The target is the UPF0235 protein Avin_03050: MSWYRWDGEDLILACHLQPKASKDEFAGLHGERLKIRLTAPPVEGKANAHLLAFLAGVFGVPKSQVSLESGESNRQKRVRIRRPRQLPALPGLAPRPDA

The starting binder is a 126-residue nanobody: EVQLVESGGGLVQPGGSLRLSCAASGRTFRINFMAWYRQAPGKGRELVAGIGRYGLASYADSVKGRFTISRDNAKNTLYLQMNSLRPEDTAVYYCAASSTTNWDYVLKNPDAFAYWGQGTLVTVSS

Here is the predicted structure of the unmutated complex.
């Protein structure tokens, strides 16, 4: 369906992770996923931690408010961002309906 | 305030290349979206390419595959690499910046851009 949805005050992202990139950036939308390039090495756990830290900075929340819901060992990941304080400019991303 | 200064325009033959730069100064932390617009004589301003703070870009159909927008946040500089230039690319090119985070709105509405450069002329001789 969509690469994101709101679950109450939380934002759920469907991501596709590309490690070993030259910089941290959003790389496009592919159907139901947001492609994310990260500088993290493809080392067990490091890419996941880097992803969560990157998204925390983007959405203006502490890392403790960003969690990996699925895809721990998979490039396709589902991430929860609790009560994001800011939204980046991304296609179709809109504020929570009941803001 | 944010100030934008373009450079890199000039005269080039069809099939040639140019690289435009736009240096941003001032309160640049407020900038979430940057874009290149162009205006040919007798025509309105049109969006050429836009890029968000985190690297995602969008292009007008007429320039896809030929132009590449990029942005260096550490240097507060926006670039446009223009390859395979055509006479219809002749225009004044403007750098623009917006504090908005609404991707769809900013791509459709030049009024979303609070900051504009003075423009740089690109001429592609036929």
């Amino acid at each position: 369906m969509s690469w994101y949805r709101w679950d109450g005050e939380d934002l759920i992202l469907a991501c596709h992770l590309q490690p070993k990139a030259s910089k941290d950036e959003f790389a496009g939308l592919h159907g139901e996923r947001l492609k994310i390039r990260l500088t993290a090495p493809p080392v067990e756990g490091k890419a996941n931690a880097h992803l969560l830290a990157f998204l925390a900075g983007v959405f203006g929340v502490p890392k403790s408010q960003v969690s990996l819901e699925s895809g721990e060992s998979n490039r396709q990941k589902r991430v929860r961002i609790r009560r994001p304080r800011q939204l980046p400019a991304l296609p179709g991303l809109a504020p929570r309906p009941d803001a | 305030e944010v100030q934008l200064v373009e450079s890199g325009g000039g005269l080039v033959q069809p099939g040639g290349s140019l690289r435009l730069s736009c240096a941003a100064s001032g309160r640049t932390f407020r900038i979430n979206f940057m874009a290149w617009y162009r205006q040919a004589p007798g025509k309105g301003r049109e969006l050429v390419a836009g890029i968000g703070r985190y690297g995602l870009a969008s292009y007008a159909d007429s320039v896809k595959g030929r132009f590449t927008i990029s942005r260096d946040n550490a240097k507060n500089t926006l670039y446009l690499q223009m390859n395979s230039l055509r006479p219809e690319d002749t225009a004044v090119y403007y750098c623009a910046a917006s504090s908005t985070t609404n991707w769809d709105y900013v791509l459709k509405n030049p009024d979303a851009f609070a900051y504009w450069g003075q423009g740089t002329l690109v001429t592609v001789s036929s």

Residues are numbered sequentially along each chain, not by an antibody scheme. The target site is largely nonpolar. It brings together a strand containing Phe26 and Gly28, a helix bearing Phe54 and Val58, and a loop stretch from Gln86 to Gly92.

In the binder's CDR2 loop, Tyr54 forms a backbone-to-backbone hydrogen bond with target Phe26 and rests against target Phe26, Phe54, Val58 and Pro88. Binder Leu56 lies over target Ala27, Gly28 and Pro91. In the binder's CDR3, Thr101 meets target Leu87, Trp103 covers target Ala89, Leu90 and Pro91, and Asp104 hydrogen-bonds to the backbone of target Gly92.

Each candidate is made from, and compared with, the best design so far, called the template. All structures and outcomes here are computed estimates that await experimental confirmation.

## Candidate 1

Problem: Do Y54P and L56N, both in CDR2, help or harm predicted binding?

Solution: They harm it severely. The binder cannot be placed reliably on the target, so its new contacts are unknown. Proline lacks tyrosine's aromatic ring and backbone NH, while asparagine puts a polar amide where leucine meets nonpolar surface. Either could be responsible.

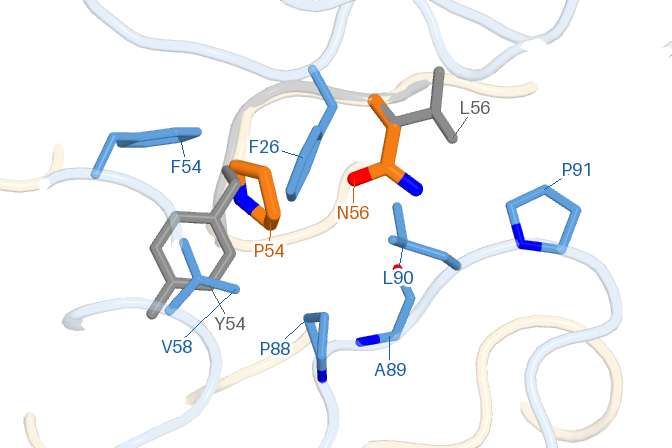
Y54P and L56N are overlaid on the template's pose, with old side chains gray, new ones orange, and target residues, including Phe26, Val58 and Pro91, blue. Throughout, dashed lines are the polar contacts of just the one model drawn; some don't hold up in repeat predictions, and the text doesn't count them.

## Candidate 2

Problem: Should a binder with W103L and D104S in CDR3 get priority?

Solution: No, predicted binding falls sharply, and no dependable complex emerges. Leucine offers the target's Ala89 to Pro91 stretch less surface than tryptophan does, and serine may be too short to reach target Gly92.

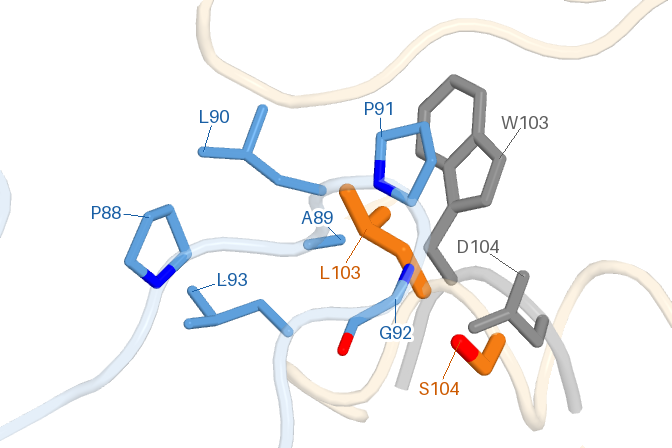
W103L and D104S are shown in the template's pose beside target residues Pro88 to Leu93.

## Candidate 3

Problem: What happens to binding with Y54R and W103I?

Solution: It is predicted to get much weaker, and the binder's position becomes uncertain. Both CDR2 and CDR3 lose an aromatic ring. Charged arginine probably suits the patch around target Phe26 poorly, and isoleucine may cover too little of the target loop.

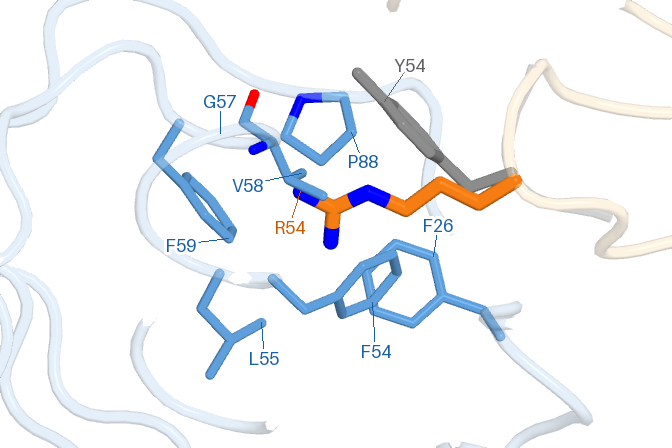
Y54R is laid onto the template's pose near target Phe26, Phe54 and Val58.

## Candidate 4

Problem: Which way does predicted affinity move with Y54M and T101I?

Solution: Steeply downward, with no reliable binding geometry. Methionine is nonpolar but lacks tyrosine's flat ring. In CDR3, isoleucine removes a hydroxyl and adds bulk beside target Leu87. Nonpolar character alone appears insufficient for this pair of positions.

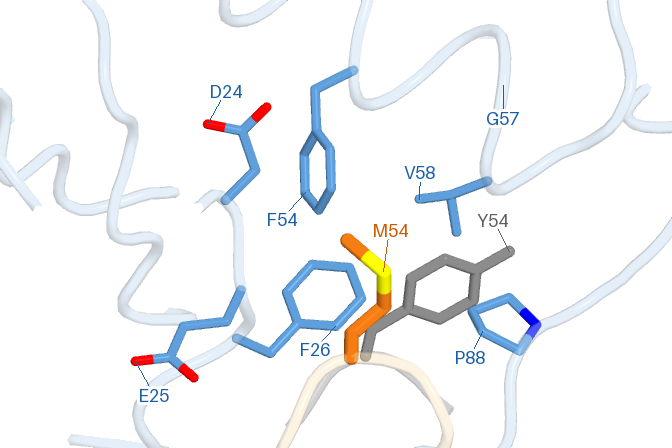
Y54M is superimposed on the template among target Phe26, Phe54, Val58 and Pro88.

## Candidate 5

Problem: Is F33Y with Y54R expected to help or harm binding?

Solution: To harm it greatly, leaving no trustworthy placement. Binder Phe33, in CDR1, only grazes target Ala89, and tyrosine adds a hydroxyl to its ring. Arginine again brings charge to a nonpolar patch, a plausible cost that this pairing cannot isolate.

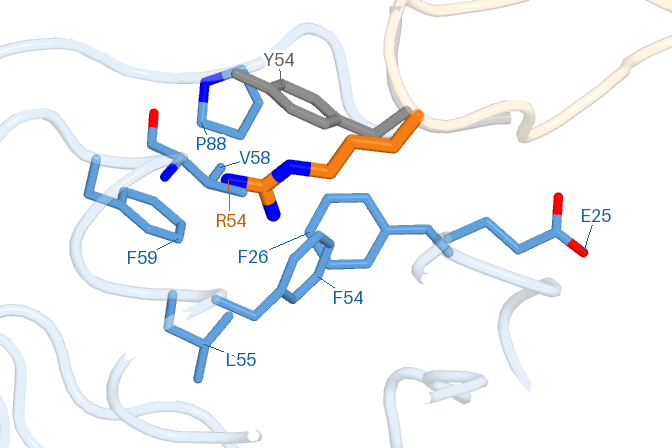
Y54R appears in the template's pose with target Glu25, Phe26, Phe54 and Val58.

## Candidate 6

Problem: Does F33P with Y54R deserve priority for testing?

Solution: No, computed binding drops a long way, and the complex is again uncertain. Proline may distort CDR1. Y54R has now fared badly with three different partners, which casts suspicion on it without proving the case.

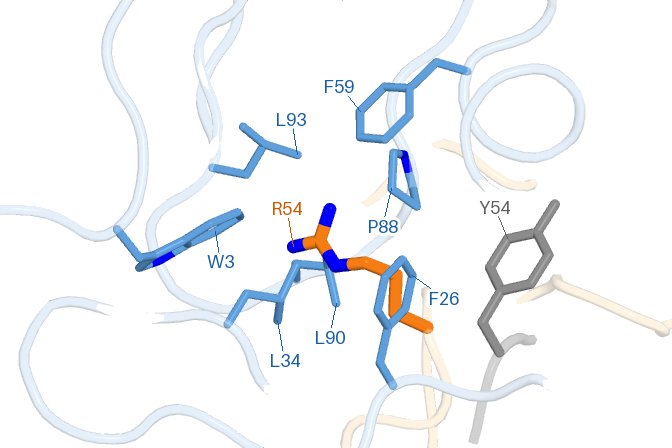
Y54R is drawn on the template's pose near target Phe26, Leu34, Pro88 and Leu90.

## Candidate 7

Problem: What becomes of binding with R30S in CDR1 and L56M in CDR2?

Solution: It is predicted to improve. Binder Met56 keeps leucine's contacts with target Gly28 and Pro91, gives up target Ala27, and gains target Phe26 and Leu90. Its flexible, unbranched chain may fit better between strand and loop. Binder position 30 makes no lasting contact before or after, though an indirect contribution is possible. Both changes enter the template.

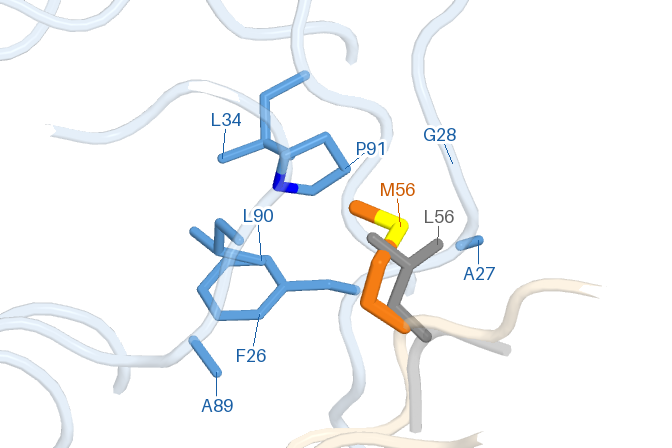
L56M is shown with target Phe26, Gly28, Leu90 and Pro91.

## Candidate 8

Problem: In which direction do M56G, T101L and W103F take modelled affinity?

Solution: Far downward, with no credible arrangement to inspect. Glycine removes the CDR2 side chain that bridges the target's strand and loop. In CDR3, phenylalanine shrinks the aromatic surface, and leucine enlarges a residue that now only brushes target Leu87 to Ala89. Lost packing and crowding are both possible.

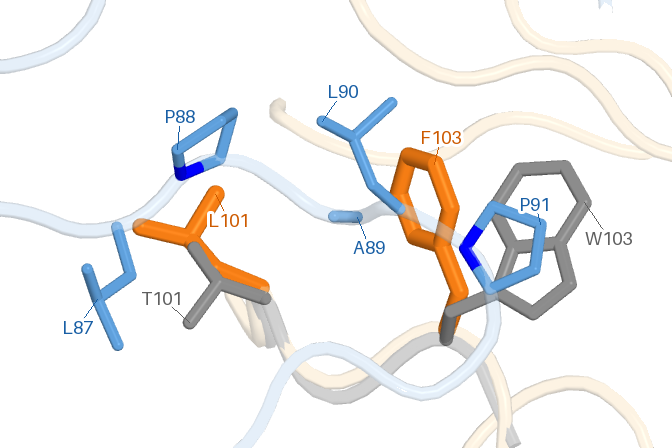
T101L and W103F are overlaid on the template beside target residues Leu87 to Pro91.

## Candidate 9

Problem: Do the CDR3 changes D104E, N109S and F113Y help or harm?

Solution: They help predicted binding. Binder Glu104 keeps aspartate's negative charge and its hydrogen bond to the target Gly92 backbone. Binder positions 109 and 113 have no stable target contact in either form, so the contacts do not explain the gain. Glutamate's longer reach or a shift in CDR3 shape might contribute. All three changes are carried forward.

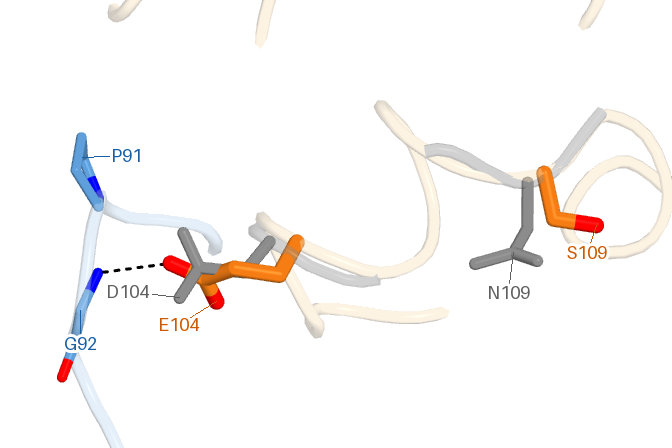
D104E and N109S are shown with target Pro91 and Gly92.

## Candidate 10

Problem: Should V106L with D111E, both in CDR3, be prioritized?

Solution: Yes, predicted binding rises. Binder Leu106 lightly contacts target Ala89, whereas the shorter valine has no persistent partner. Binder position 111 stays acidic and makes no regular contact. A little extra nonpolar contact may help, but the two effects cannot be separated. The template takes both changes.

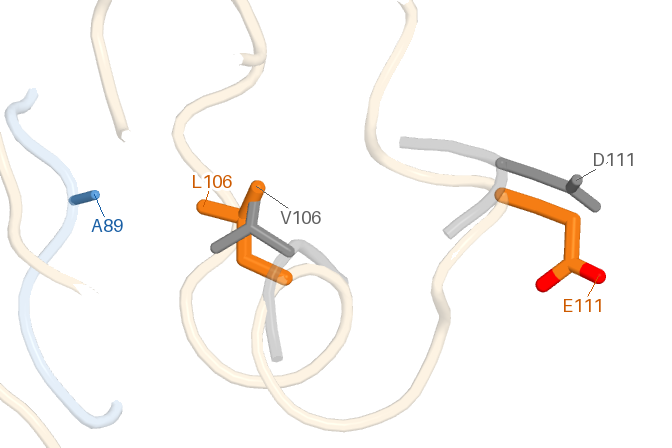
V106L and D111E are shown with target Ala89.

## Candidate 11

Problem: What happens if we go with Y54D, G55K and E104Q?

Solution: Modelled binding gets much weaker, and the binder finds no convincing position. Aspartate puts a charge where the tyrosine ring meets nonpolar residues. Lysine adds a long chain at binder Gly55, which skims target Glu25 and Phe26. Glutamine can still hydrogen-bond, but may be a poorer partner for target Gly92.

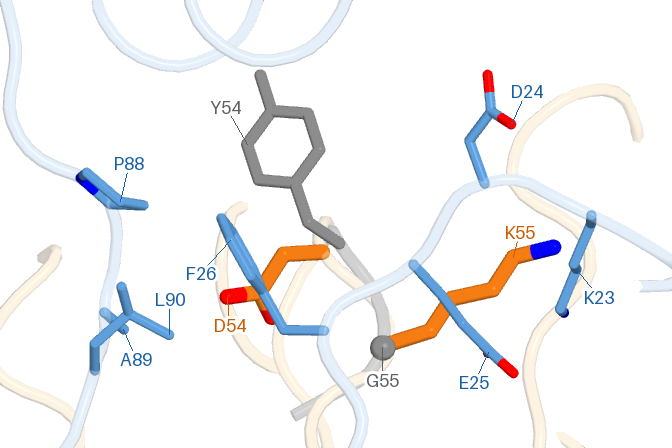
Y54D and G55K are placed in the template's pose near target Glu25, Phe26 and Pro88.

## Candidate 12

Problem: Where does expected affinity go with G55M and E104L?

Solution: Sharply down, without a reliable complex. Leucine's side chain cannot reproduce glutamate's hydrogen bond to target Gly92, and methionine may crowd the target strand next to CDR2.

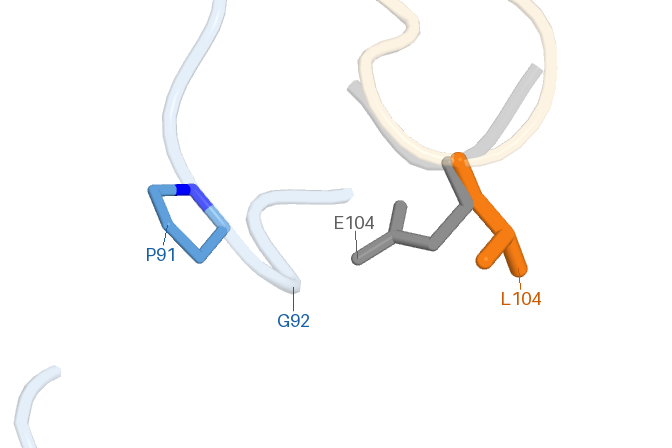
E104L is laid onto the template's pose beside target Pro91 and Gly92.

## Candidate 13

Problem: Does W103V with E104Y help or harm computed binding?

Solution: It harms it badly, and the new contacts cannot be established. Valine is probably too small to replace tryptophan across target Ala89 to Pro91. Tyrosine swaps the carboxylate facing target Gly92 for a bulky neutral ring.

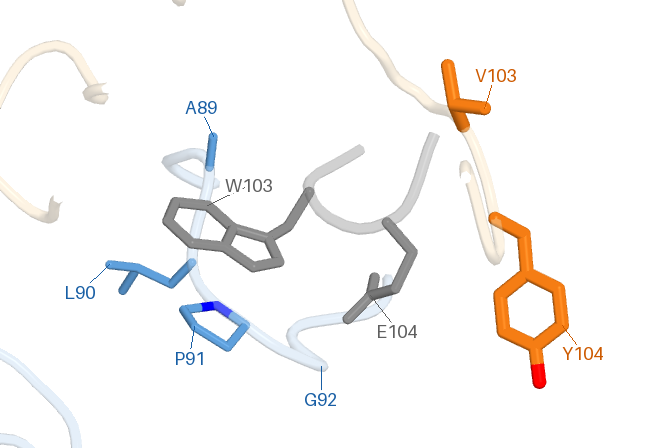
E104Y and W103V are superimposed on the template beside target residues Ala89 to Gly92.

## Candidate 14

Problem: Is G55A with E104Y worth prioritizing?

Solution: No, predicted binding falls steeply, and the binder's placement is unresolved. Alanine adds only a methyl group, but that could matter if CDR2 needs glycine's backbone freedom. Losing the acidic partner of target Gly92 is an equally plausible cause.

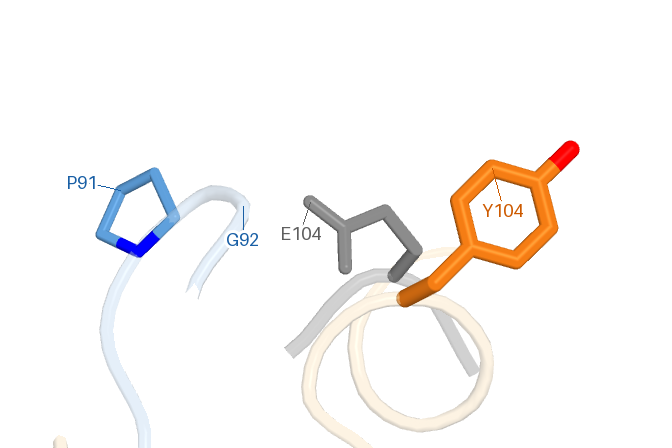
E104Y is drawn in the template's pose with target Pro91 and Gly92.

## Candidate 15

Problem: How does binding respond to Y54D, M56F and T101L?

Solution: It is expected to weaken greatly, with no dependable structure to show why. Burying aspartate near target Phe26 would probably be costly, and rigid phenylalanine may not fit where methionine does. Leucine could also disturb the contacts that binder Thr101 now makes with target Pro88 and Ala89.

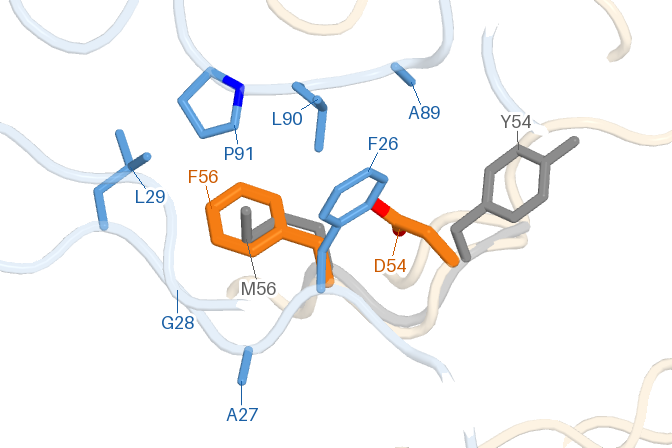
Y54D and M56F are overlaid on the template near target Phe26, Gly28, Pro88 and Pro91.

## Candidate 16

Problem: Which way do Y54N and E104D move predicted affinity?

Solution: Far downward, and the binding geometry becomes uncertain. Aspartate at binder position 104 reaches target Gly92 in earlier templates, so suspicion leans toward trading the tyrosine ring for small, polar asparagine. Neither change is tested alone, however.

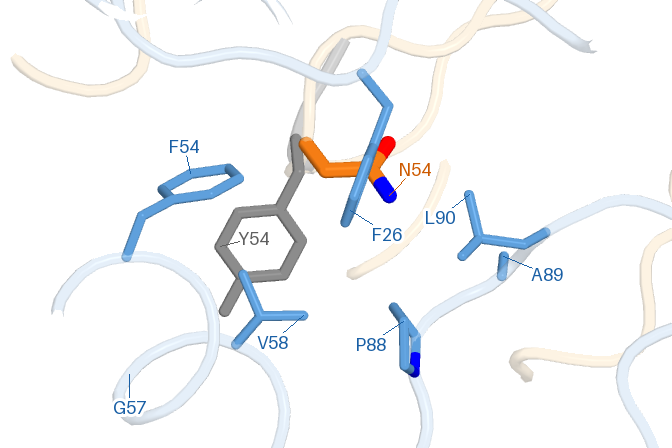
Y54N appears in the template's pose among target Phe26, Phe54, Val58 and Pro88.

## Candidate 17

Problem: Do F33W, T101W and W103Y help or harm?

Solution: They harm predicted binding, clearly but less drastically than the other setbacks. Binder Trp33 sits more fully against target Ala89 than phenylalanine does, and binder Tyr103 still covers target Ala89 to Pro91. Binder Trp101 meets target Ala94 and Pro95 instead of Pro88 and Ala89. That shift, or the smaller ring at binder position 103, may outweigh the added contact.

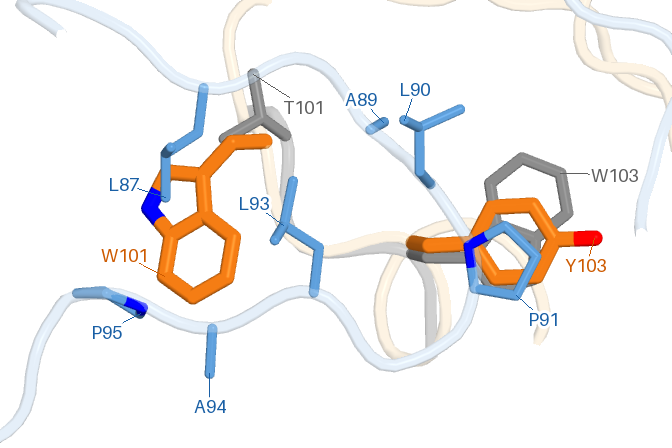
T101W and W103Y are shown with target Ala89, Leu90, Pro91, Ala94 and Pro95.

## Candidate 18

Problem: Should G55V with E104D be a priority to make?

Solution: No, modelled binding falls heavily, and no trustworthy complex results. Branched valine may crowd target Glu25 and Phe26 or strain CDR2. Aspartate is tolerated at binder position 104 in earlier templates, though its shorter reach could still contribute here.

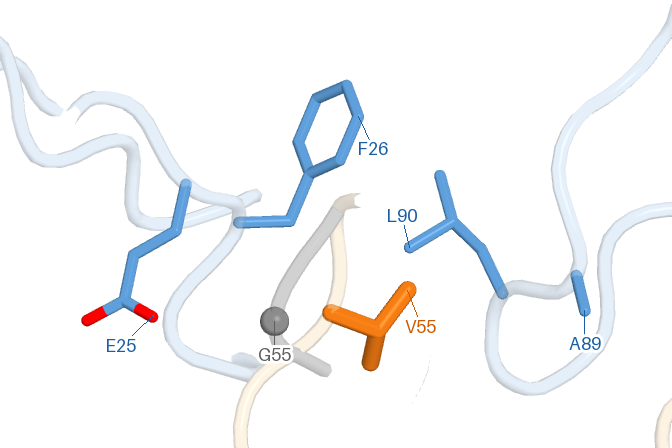
G55V is laid onto the template's pose near target Glu25, Phe26, Ala89 and Leu90.

## What this target wants

The best design overall is candidate 10: EVQLVESGGGLVQPGGSLRLSCAASGRTFSINFMAWYRQAPGKGRELVAGIGRYGMASYADSVKGRFTISRDNAKNTLYLQMNSLRPEDTAVYYCAASSTTNWEYLLKSPEAYAYWGQGTLVTVSS

It carries R30S, L56M, D104E, V106L, N109S, D111E and F113Y. It is predicted to bind far better than the starting nanobody, and its interface is modelled with confidence.

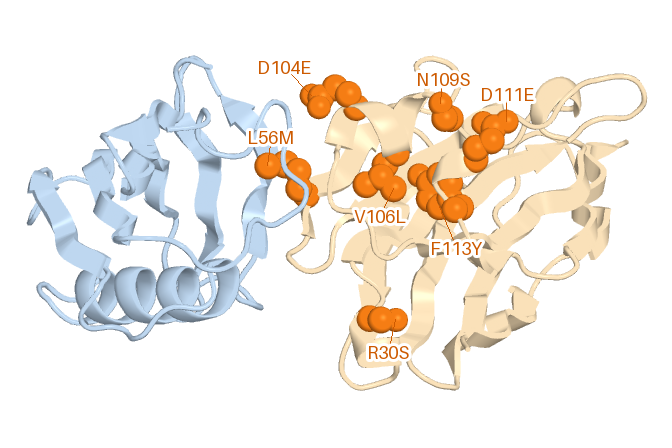
The final complex shows the target in pale blue and the binder in pale orange, with side chains that differ from the start as orange spheres.

Because every candidate combines changes, preferences at single positions remain inferences. In the binder's CDR2, the predictions favor aromatic Tyr54 against target Phe26, Phe54, Val58 and Pro88, with its backbone hydrogen bond intact. They also favor tiny Gly55 beside it and flexible, nonpolar Met56 between the target's strand and loop.

In CDR3, they favor compact Thr101 at target Pro88 and Ala89, the broad ring of Trp103 across target Ala89 to Pro91, and an acidic residue at position 104, glutamate in the best design, bonding to the target Gly92 backbone.

The predictions argue against replacing binder Tyr54, adding a side chain at position 55, enlarging 101, shrinking 103 or removing the charge at 104. The predicted gains come from conservative changes at the interface, made alongside changes at residues with little or no target contact.